The target is a bacterial cytotoxic translational repressor of a toxin-antitoxin stability system.

Target sequence: MKWIIETTKKAGKQLNKLPESARLAYFTLAKEMELYGPYRTNWQHYGKLKNSDDCYHCHIVSGKPTYVVCWEIQDKKLKILEVYYVGTHENVPY

Starting antibody Fv (heavy chain H:, light chain L:, each numbered sequentially): VH: QVQLVQSGAEVKKPGESVKVSCKASGYTFTSYAMHWVRQAPGQGLEWMGWILADNGETQYNEKFKGRVTITADKSTSTAYMELSSLRSEDTAVYYCARMNKVDGYWGQGTTVTVSS VL: DIQMTQSPSSLSASVGDRVTITCKASQNILLNLAWYQQKPGKAPKLLISSASSLQSGVPSRFSGSGSGTDFTLTISSLQPEDFATYFCQQLMGPPLTFGQGTKVEIK

In silico complex, binder last:
Amino acid sequence: MKWIIETTKKAGKQLNKLPESARLAYFTLAKEMELYGPYRTNWQHYGKLKNSDDCYHCHIVSGKPTYVVCWEIQDKKLKILEVYYVGTHENVPY
Amino acid sequence: QVQLVQSGAEVKKPGESVKVSCKASGYTFTSYAMHWVRQAPGQGLEWMGWILADNGETQYNEKFKGRVTITADKSTSTAYMELSSLRSEDTAVYYCARMNKVDGYWGQGTTVTVSS
Amino acid sequence: DIQMTQSPSSLSASVGDRVTITCKASQNILLNLAWYQQKPGKAPKLLISSASSLQSGVPSRFSGSGSGTDFTLTISSLQPEDFATYFCQQLMGPPLTFGQGTKVEIK
């Protein structure tokens, strides 16, 4: 069973504002998570966020600016996760 | 430049444990997963698990369930792999590696020999 | 688990030959494939990341292609230093898995 990738309303709006290269990188990440889940050690700076139950992040584009995706595992049994941030490193919610 | 330097060769008897170290330099240790991979003589490569040094999160290959423990010491930028209840089949070269979709850096390997 | 099936298991070739090694993944791994070279007694050396991205310092006679499940490593003109074992690795998900290797031998 594939993972269900949900997005918050805020993250959906952020996604629509990304430059094309960052959007393509995001959709690659989302496809990987759909097929094989949220543990993305193959992405740069992948890590679990401090003071969170199951929140994770990685860098999807390195440069000026660096783009970051944050997601939370909502239900491991049902394989549901939610992307809640897609934006620059400067503005990360953590 | 990224370097991974491993501890020296070990000779063990069945039933013992071995702990291999991997000291990282040339990058931010906590920003990348560290993987452990082994290679038995004349055979292919076998992934054992990974650790995120930032928070200690690990995942292990089910094949080694209960026998492998991977740890990290952020203050020394050193990862460790411990394999317990050794068997002759565990004779191999053990590697640490920093692997992702853009690069891959490997330690020099640590030979572990398990013999009666 | 994702199995990586590599062929051939060995080959004999001469300096100057074109060499092609294939790797099949049992499931879609997108571009999450690496090619490694290993010489006896040495750690693996990364040649190609993300299926086709040549690593710095690797000669341009090495190239990789493919996506999804079918991948190819090509050495356009084999050199004496290229006699080694080559293997692919998927990085899509754990357990990370490797092909069984292709030993490239003289003659």
């Amino acid at each position: 069973m594939k993972w269900i990738i949900e997005t918050t309303k805020k993250a959906g709006k952020q996604l629509n504002k990304l430059p094309e290269s960052a959007r393509l990188a995001y959709f690659t990440l989302a496809k990987e998570m759909e097929l094989y889940g949220p543990y993305r050690t193959n992405w740069q700076h992948y890590g679990k966020l401090k003071n969170s139950d199951d929140c994770y992040h990685c860098h999807i584009v390195s440069g000026k600016p660096t783009y970051v995706v944050c997601w939370e595992i909502q239900d491991k049994k049902l394989k549901i996760l939610e992307v809640y941030y897609v934006g620059t490193h400067e503005n990360v919610p953590y | 430049q990224v370097q991974l330097v491993q501890s020296g060769a070990e000779v063990k008897k069945p039933g013992e444990s071995v702990k291999v170290s991997c000291k990282a330099s040339g990058y931010t240790f906590t920003s990348y997963a560290m993987h452990w991979v082994r290679q038995a003589p004349g055979q292919g490569l076998e992934w054992m698990g990974w650790i995120l040094a930032d928070n200690g999160e690990t995942q292990y290959n089910e094949k080694f369930k209960g026998r492998v423990t991977i740890t990290a010491d952020k203050s020394t930028s050193t990862a460790y792999m411990e394999l317990s209840s050794l068997r002759s089949e565990d004779t191999a070269v053990y590697y640490c590696a920093r692997m992702n979709k853009v690069d891959g850096y490997w330690g020099q390997g640590t030979t572990v020999t398990v013999s009666s | 688990d994702i199995q990586m099936t590599q062929s051939p298991s060995s080959l004999s070739a001469s300096v100057g030959d074109r060499v092609t090694i294939t790797c099949k993944a049992s499931q879609n791994i997108l571009l999450n494939l690496a090619w490694y070279q290993q010489k006896p007694g040495k750690a693996p050396k990364l040649l190609i990341s993300s299926a086709s991205s040549l690593q710095s310092g690797v000669p341009s006679r090495f190239s990789g292609s493919g996506s999804g499940t079918d991948f190819t490593l090509t050495i356009s003109s084999l050199q004496p230093e290229d006699f080694a074992t080559y293997f692919c690795q998927q990085l899509m998900g754990p357990p990370l898995t490797f092909g069984q290797g292709t030993k490239v031998e003289i003659k």

Every structure and every effect on binding described here is predicted by computer, not measured.

## Step 1: H:Lys101

H:Lys101 forms a salt bridge with target Glu32, shares a backbone hydrogen bond with target Asn42 and rests against target Trp43. True or false: would H:p.Lys101Glu boost affinity?

Result: False; predicted affinity drops sharply, and the starting design remains the current lead. The glutamate cannot be placed reliably. Reversing the charge probably turns attraction to target Glu32 into repulsion.

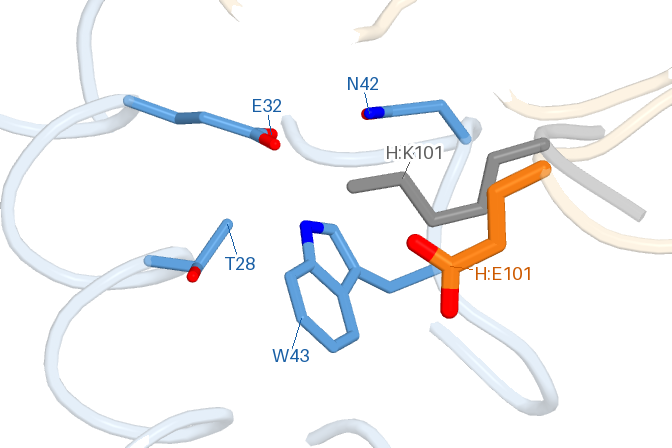
H:p.Lys101Glu, with the old side chain gray, the new one orange, and target Thr28, Glu32, Asn42 and Trp43 blue. Throughout, dashed lines are the polar contacts of just the one model drawn; the text goes by what most predictions agree on, which may be fewer bonds.

## Step 2: H:Ser31 and L:Leu30

H:Ser31 lies against target His45, and L:Leu30 against target Lys31. Does the variant with H:p.Ser31Asp and L:p.Leu30Thr retain less affinity than the current lead?

Result: Yes, it is predicted to retain less and is dropped. H:Asp31 only grazes target His45 and Tyr46, and L:Thr30 just reaches target Glu32, although H:Tyr32 now meets target His45. Looser packing at either substituted site could be responsible.

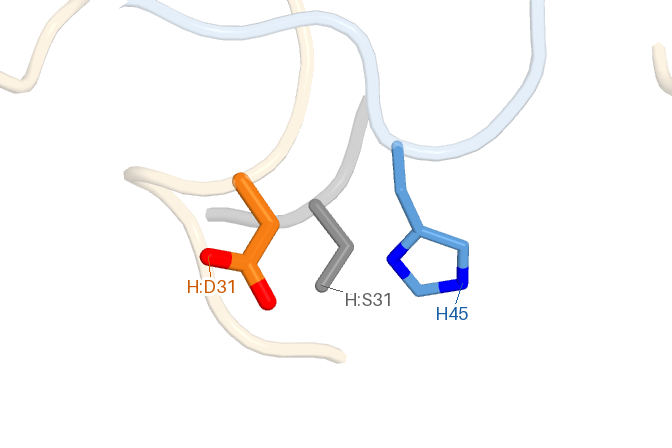
H:p.Ser31Asp beside target His45.

## Step 3: H:Ser31 and H:Asn100

H:Ser31 contacts target His45, while H:Asn100 contacts target Asn42. What is the verdict on H:p.Ser31Tyr with H:p.Asn100Ile?

Result: Beneficial for predicted binding, and both enter the current lead. H:Tyr31 keeps the contact with target His45. H:Ile100 spans target Asn42 and Gln44, while H:Val102 loses its contact with the latter. The new side chains may bury more of this target loop, though their contributions cannot be separated.

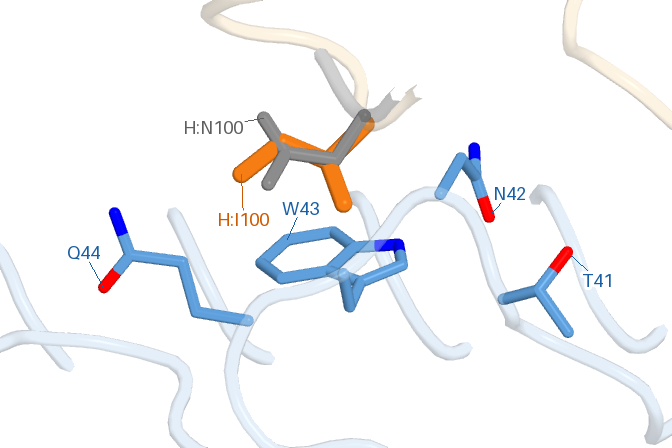
H:p.Asn100Ile with target Thr41, Asn42, Trp43 and Gln44.

## Step 4: H:His35 and L:Gln27

In the current lead, H:His35 brushes target Thr41 and L:Gln27 brushes target Tyr36. Statement: H:p.His35Gln with L:p.Gln27Met would impair recognition. True?

Result: True, modelled recognition is severely impaired, and neither is kept. L:Met27 settles against target Tyr36, while H:Gln35 makes no lasting target contact. These small shifts do not explain so large a loss. The histidine may support the antibody's own loops, but it is not tested alone.

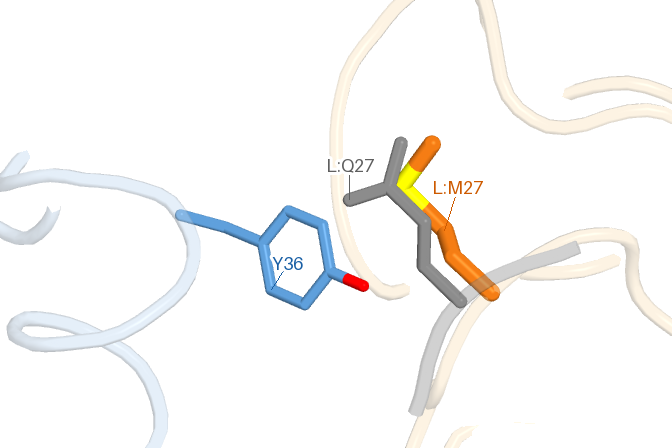
L:p.Gln27Met beside target Tyr36.

## Step 5: L:Leu30

L:Leu30 leans on Lys31 in a target helix. Is the effect of L:p.Leu30Pro on affinity enhancing, neutral or detrimental?

Result: Detrimental, as computed, so leucine stays. Proline loses target Lys31 and only skims target Leu35. Like threonine in step 2, it probably lacks the reach to cover the lysine's hydrocarbon stem, and it may also constrain the antibody loop.

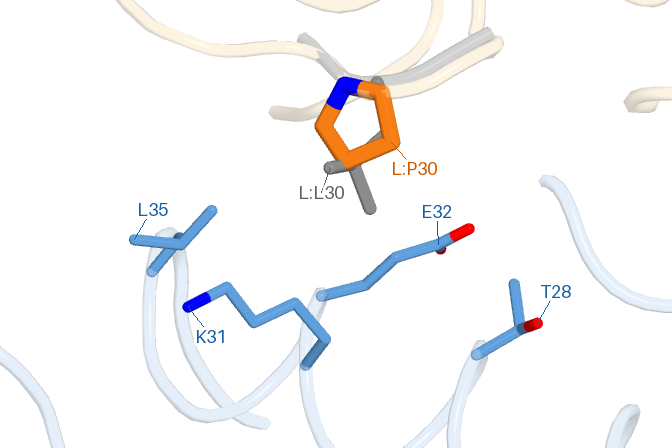
L:p.Leu30Pro with target Thr28, Lys31, Glu32 and Leu35.

## Step 6: H:Tyr31 and L:Leu91

H:Tyr31 rests on target His45, and the backbone of L:Leu91 hydrogen-bonds to target Asn42. Does the variant with H:p.Tyr31Ser and L:p.Leu91Tyr hold the target more tightly?

Result: Seemingly not; its predicted grip loosens greatly, and the current lead stands. H:Ser31 makes only glancing contact with target His45 and Tyr46, and H:Leu52 shifts from target Tyr46 to Gly47. L:Tyr91 presses on target Asn42 without the hydrogen bond. Its bulky ring may displace the backbone, but losing H:Tyr31 could also contribute.

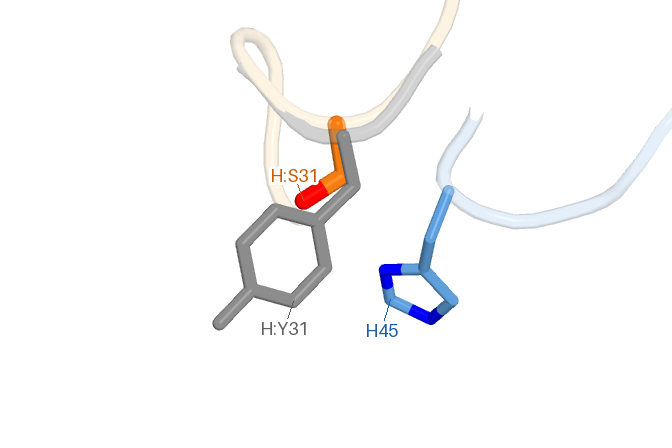
H:p.Tyr31Ser beside target His45.

## Step 7: H:Glu57

H:Glu57 hydrogen-bonds to Tyr56 on a target strand. True or false: would H:p.Glu57Leu boost affinity?

Result: False; predicted affinity stays about level, and glutamate is retained. Leucine gives up the hydrogen bond and scarcely reaches target Tyr56. The bond seems to be worth little, perhaps because water can replace it.

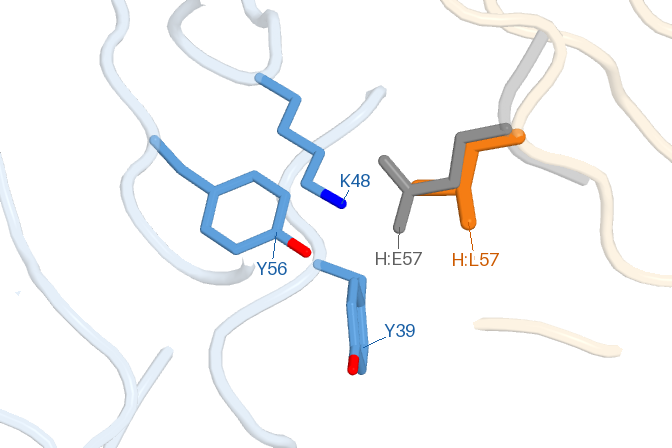
H:p.Glu57Leu with target Tyr39, Lys48 and Tyr56.

## Step 8: H:Ile100 and L:Gln27

H:Ile100 sits against target Asn42 and Gln44, and L:Gln27 lightly touches target Tyr36. Does the variant with H:p.Ile100Tyr and L:p.Gln27Val retain less affinity than the current lead?

Result: Yes, it is expected to retain less and is set aside. H:Tyr100 adds target Trp43 to the existing contacts, while L:Val27 has no stable target partner. The ring may fit the loop awkwardly, or valine may suit its site poorly. Touching more residues does not guarantee a better prediction.

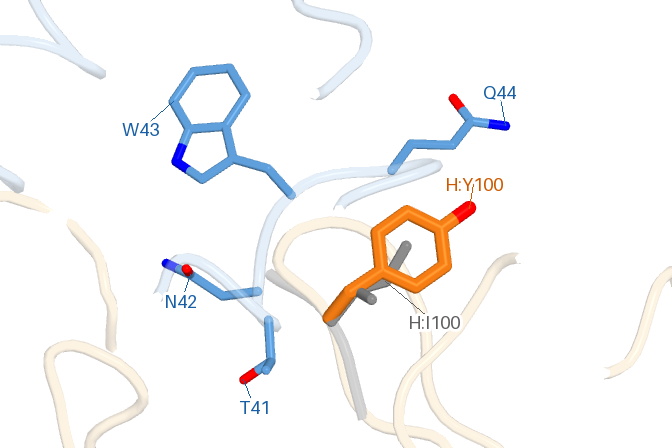
H:p.Ile100Tyr with target Thr41, Asn42, Trp43 and Gln44.

## Step 9: H:Asn55

H:Asn55 lies against Lys48 in a target loop. What is the verdict on H:p.Asn55Ser?

Result: Beneficial for computed affinity, and it joins the current lead. Serine touches the same lysine, so the contacts do not explain the gain. A smaller polar side chain may simply fit more comfortably.

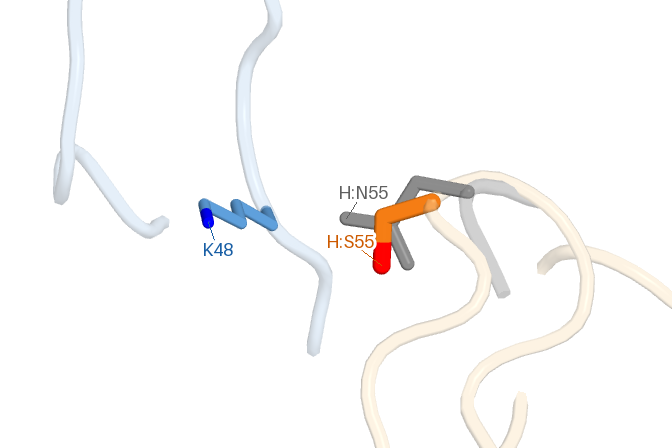
H:p.Asn55Ser beside target Lys48.

## Step 10: H:Glu57

H:Glu57 now both hydrogen-bonds to target Tyr56 and rests against it. Statement: H:p.Glu57Asp would impair recognition. True?

Result: Not true; predicted recognition stays roughly steady, and the current lead is unchanged. The shorter aspartate leaves target Tyr56 for Lys48, and H:Leu52 picks up target Gly47. As in step 7, the bond to the tyrosine appears dispensable.

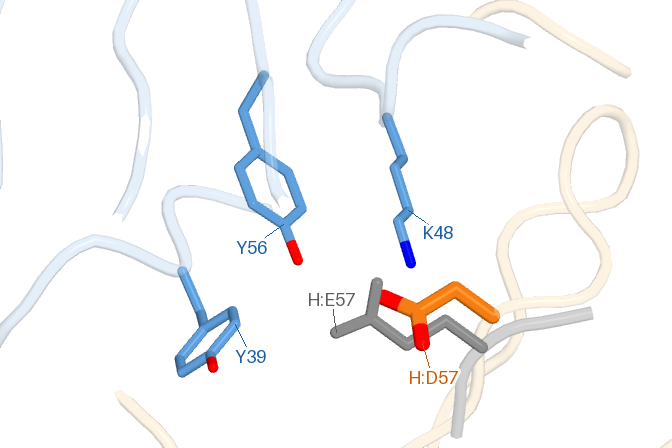
H:p.Glu57Asp with target Tyr39, Lys48 and Tyr56.

## Step 11: L:Leu91

L:Leu91 hydrogen-bonds to target Asn42 through its backbone. Is L:p.Leu91Ile enhancing, neutral or detrimental for affinity?

Result: Essentially neutral in the prediction, so leucine remains. Isoleucine preserves the bond and adds packing against target Asn42. A side chain of similar size probably leaves the backbone in place, as tyrosine in step 6 may not.

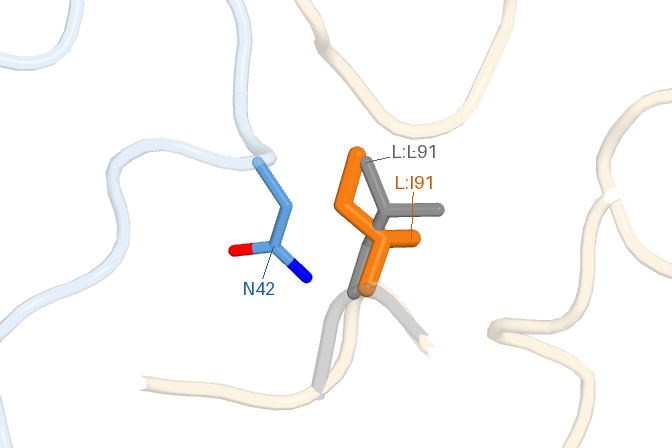
L:p.Leu91Ile beside target Asn42.

## Step 12: H:Tyr31 and L:Asn32

H:Tyr31 contacts target His45, and L:Asn32 hydrogen-bonds to target Glu32 and Asn42. Does the variant with H:p.Tyr31His and L:p.Asn32Leu hold on more tightly?

Result: Seemingly not; its modelled grip loosens, and both are discarded. H:His31 stays against target His45 and hydrogen-bonds to it, while H:Glu57 gains a salt bridge with target Lys48. However, L:Leu32 merely abuts target Glu32, and the bond between L:Leu91 and target Asn42 disappears. Breaking this polar network likely outweighs the gains, though neither substitution is isolated.

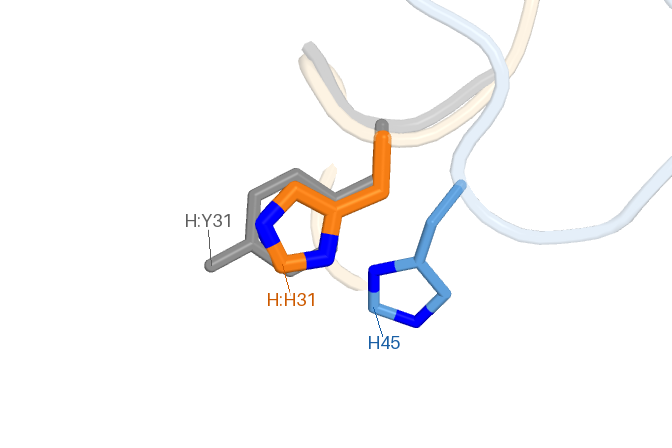
H:p.Tyr31His beside target His45.

## Step 13: H:Tyr31 and H:Leu52

H:Tyr31 and H:Leu52 cover target His45 and Tyr46, respectively. True or false: would H:p.Tyr31Ser with H:p.Leu52Glu boost affinity?

Result: False; predicted affinity goes down, and neither is adopted. H:Ser31 stays against target His45 and gains hydrogen bonds to it, including between backbones. H:Glu52 meets target Gly47 instead of Tyr46. Putting a charge where leucine met an aromatic residue may be costly, as may removing the antibody's tyrosine.

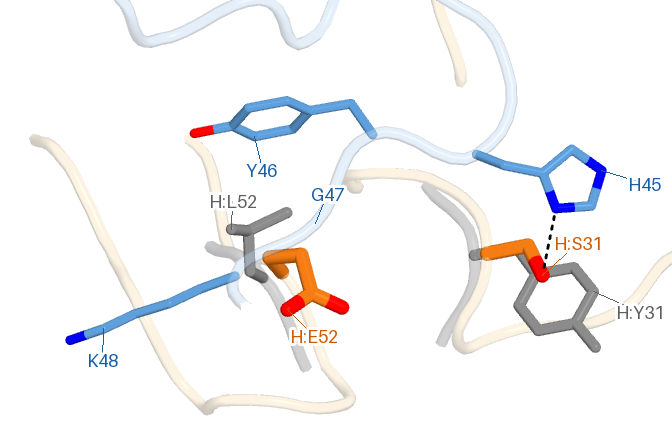
H:p.Tyr31Ser and H:p.Leu52Glu with target His45, Tyr46, Gly47 and Lys48.

## Step 14: L:Pro94

L:Pro94 has no consistent contact with the target. Does the L:p.Pro94Ser variant retain less affinity than the current lead?

Result: No, it is predicted to hold more and becomes the current lead. Serine just grazes target Tyr36, and H:Leu52 gains contact with target Gly47. These changes explain little; removing proline may let the loop bearing L:Met92 settle better.

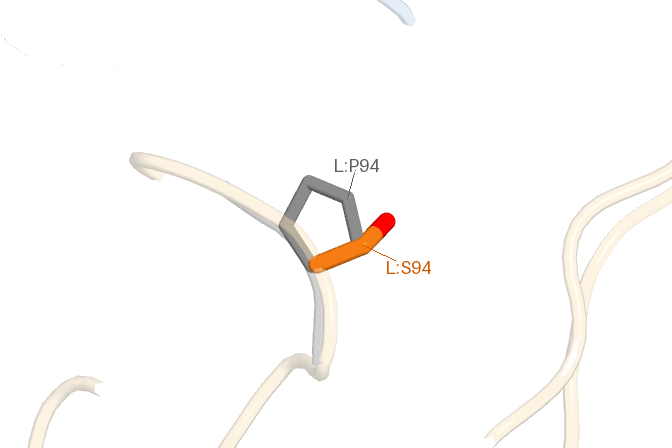
L:p.Pro94Ser, with no target residue near enough to be drawn.

## Step 15: H:Met99

H:Met99 makes faint contact with target Thr41 and Asn42. What is the verdict on H:p.Met99Leu?

Result: About neutral for predicted binding, so methionine stays. Leucine touches the same residues just as lightly, suggesting that either hydrophobic side chain can fill this space.

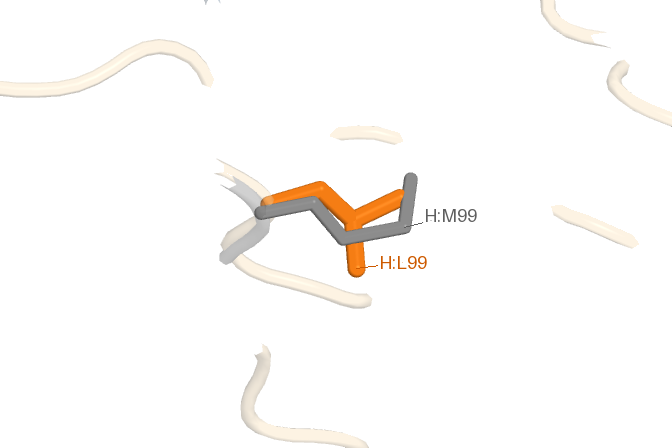
H:p.Met99Leu, with no target residue close enough to appear.

## What this target wants

The best design is the lead from step 14, carrying H:p.Ser31Tyr, H:p.Asn55Ser, H:p.Asn100Ile and L:p.Pro94Ser. Its interface is confidently modelled, and its predicted binding is far better than that of the starting design.

Final sequence: VH: QVQLVQSGAEVKKPGESVKVSCKASGYTFTYYAMHWVRQAPGQGLEWMGWILADSGETQYNEKFKGRVTITADKSTSTAYMELSSLRSEDTAVYYCARMIKVDGYWGQGTTVTVSS VL: DIQMTQSPSSLSASVGDRVTITCKASQNILLNLAWYQQKPGKAPKLLISSASSLQSGVPSRFSGSGSGTDFTLTISSLQPEDFATYFCQQLMGSPLTFGQGTKVEIK

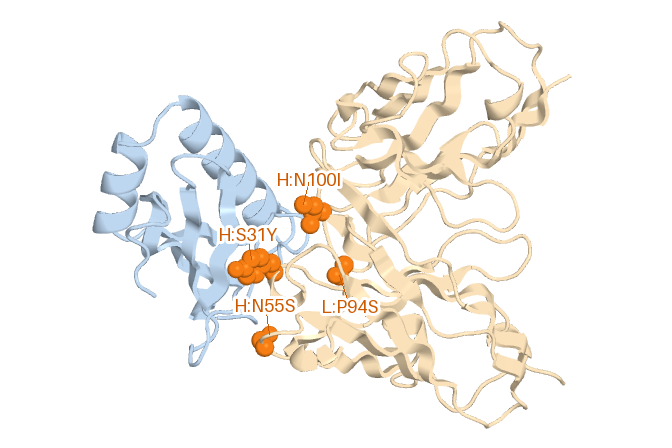
The final complex, with the target pale blue, the antibody pale orange and the side chains that differ from the start as orange spheres.

The predictions favor a polar core around target Glu32 and Asn42: a positive charge at H:101, a hydrogen-bonding asparagine at L:32, and leucine or isoleucine at L:91 to preserve its backbone bond.

Around that core they favor hydrophobic and aromatic packing, with L:Leu30 on target Lys31, H:Leu52 on target Tyr46, H:Tyr31 on target His45, and H:Ile100 on target Asn42 and Gln44. The evidence for those last three, as for L:Asn32, comes only from paired substitutions. Serine is preferred to asparagine at H:55 and to proline at L:94, while H:57 and H:99 tolerate the replacements tried. H:Trp50 on target Thr41, L:Met92 across target Glu32, Leu35 and Tyr36, and the salt bridge from H:Asp54 to target Lys50 also form part of the interface but remain untested.

The predictions argue most clearly against a negative charge at H:101, and also against proline at L:30. More tentatively, they discourage a bulky ring at L:91, a nonpolar residue at L:32, an acid at H:52 and replacing H:His35.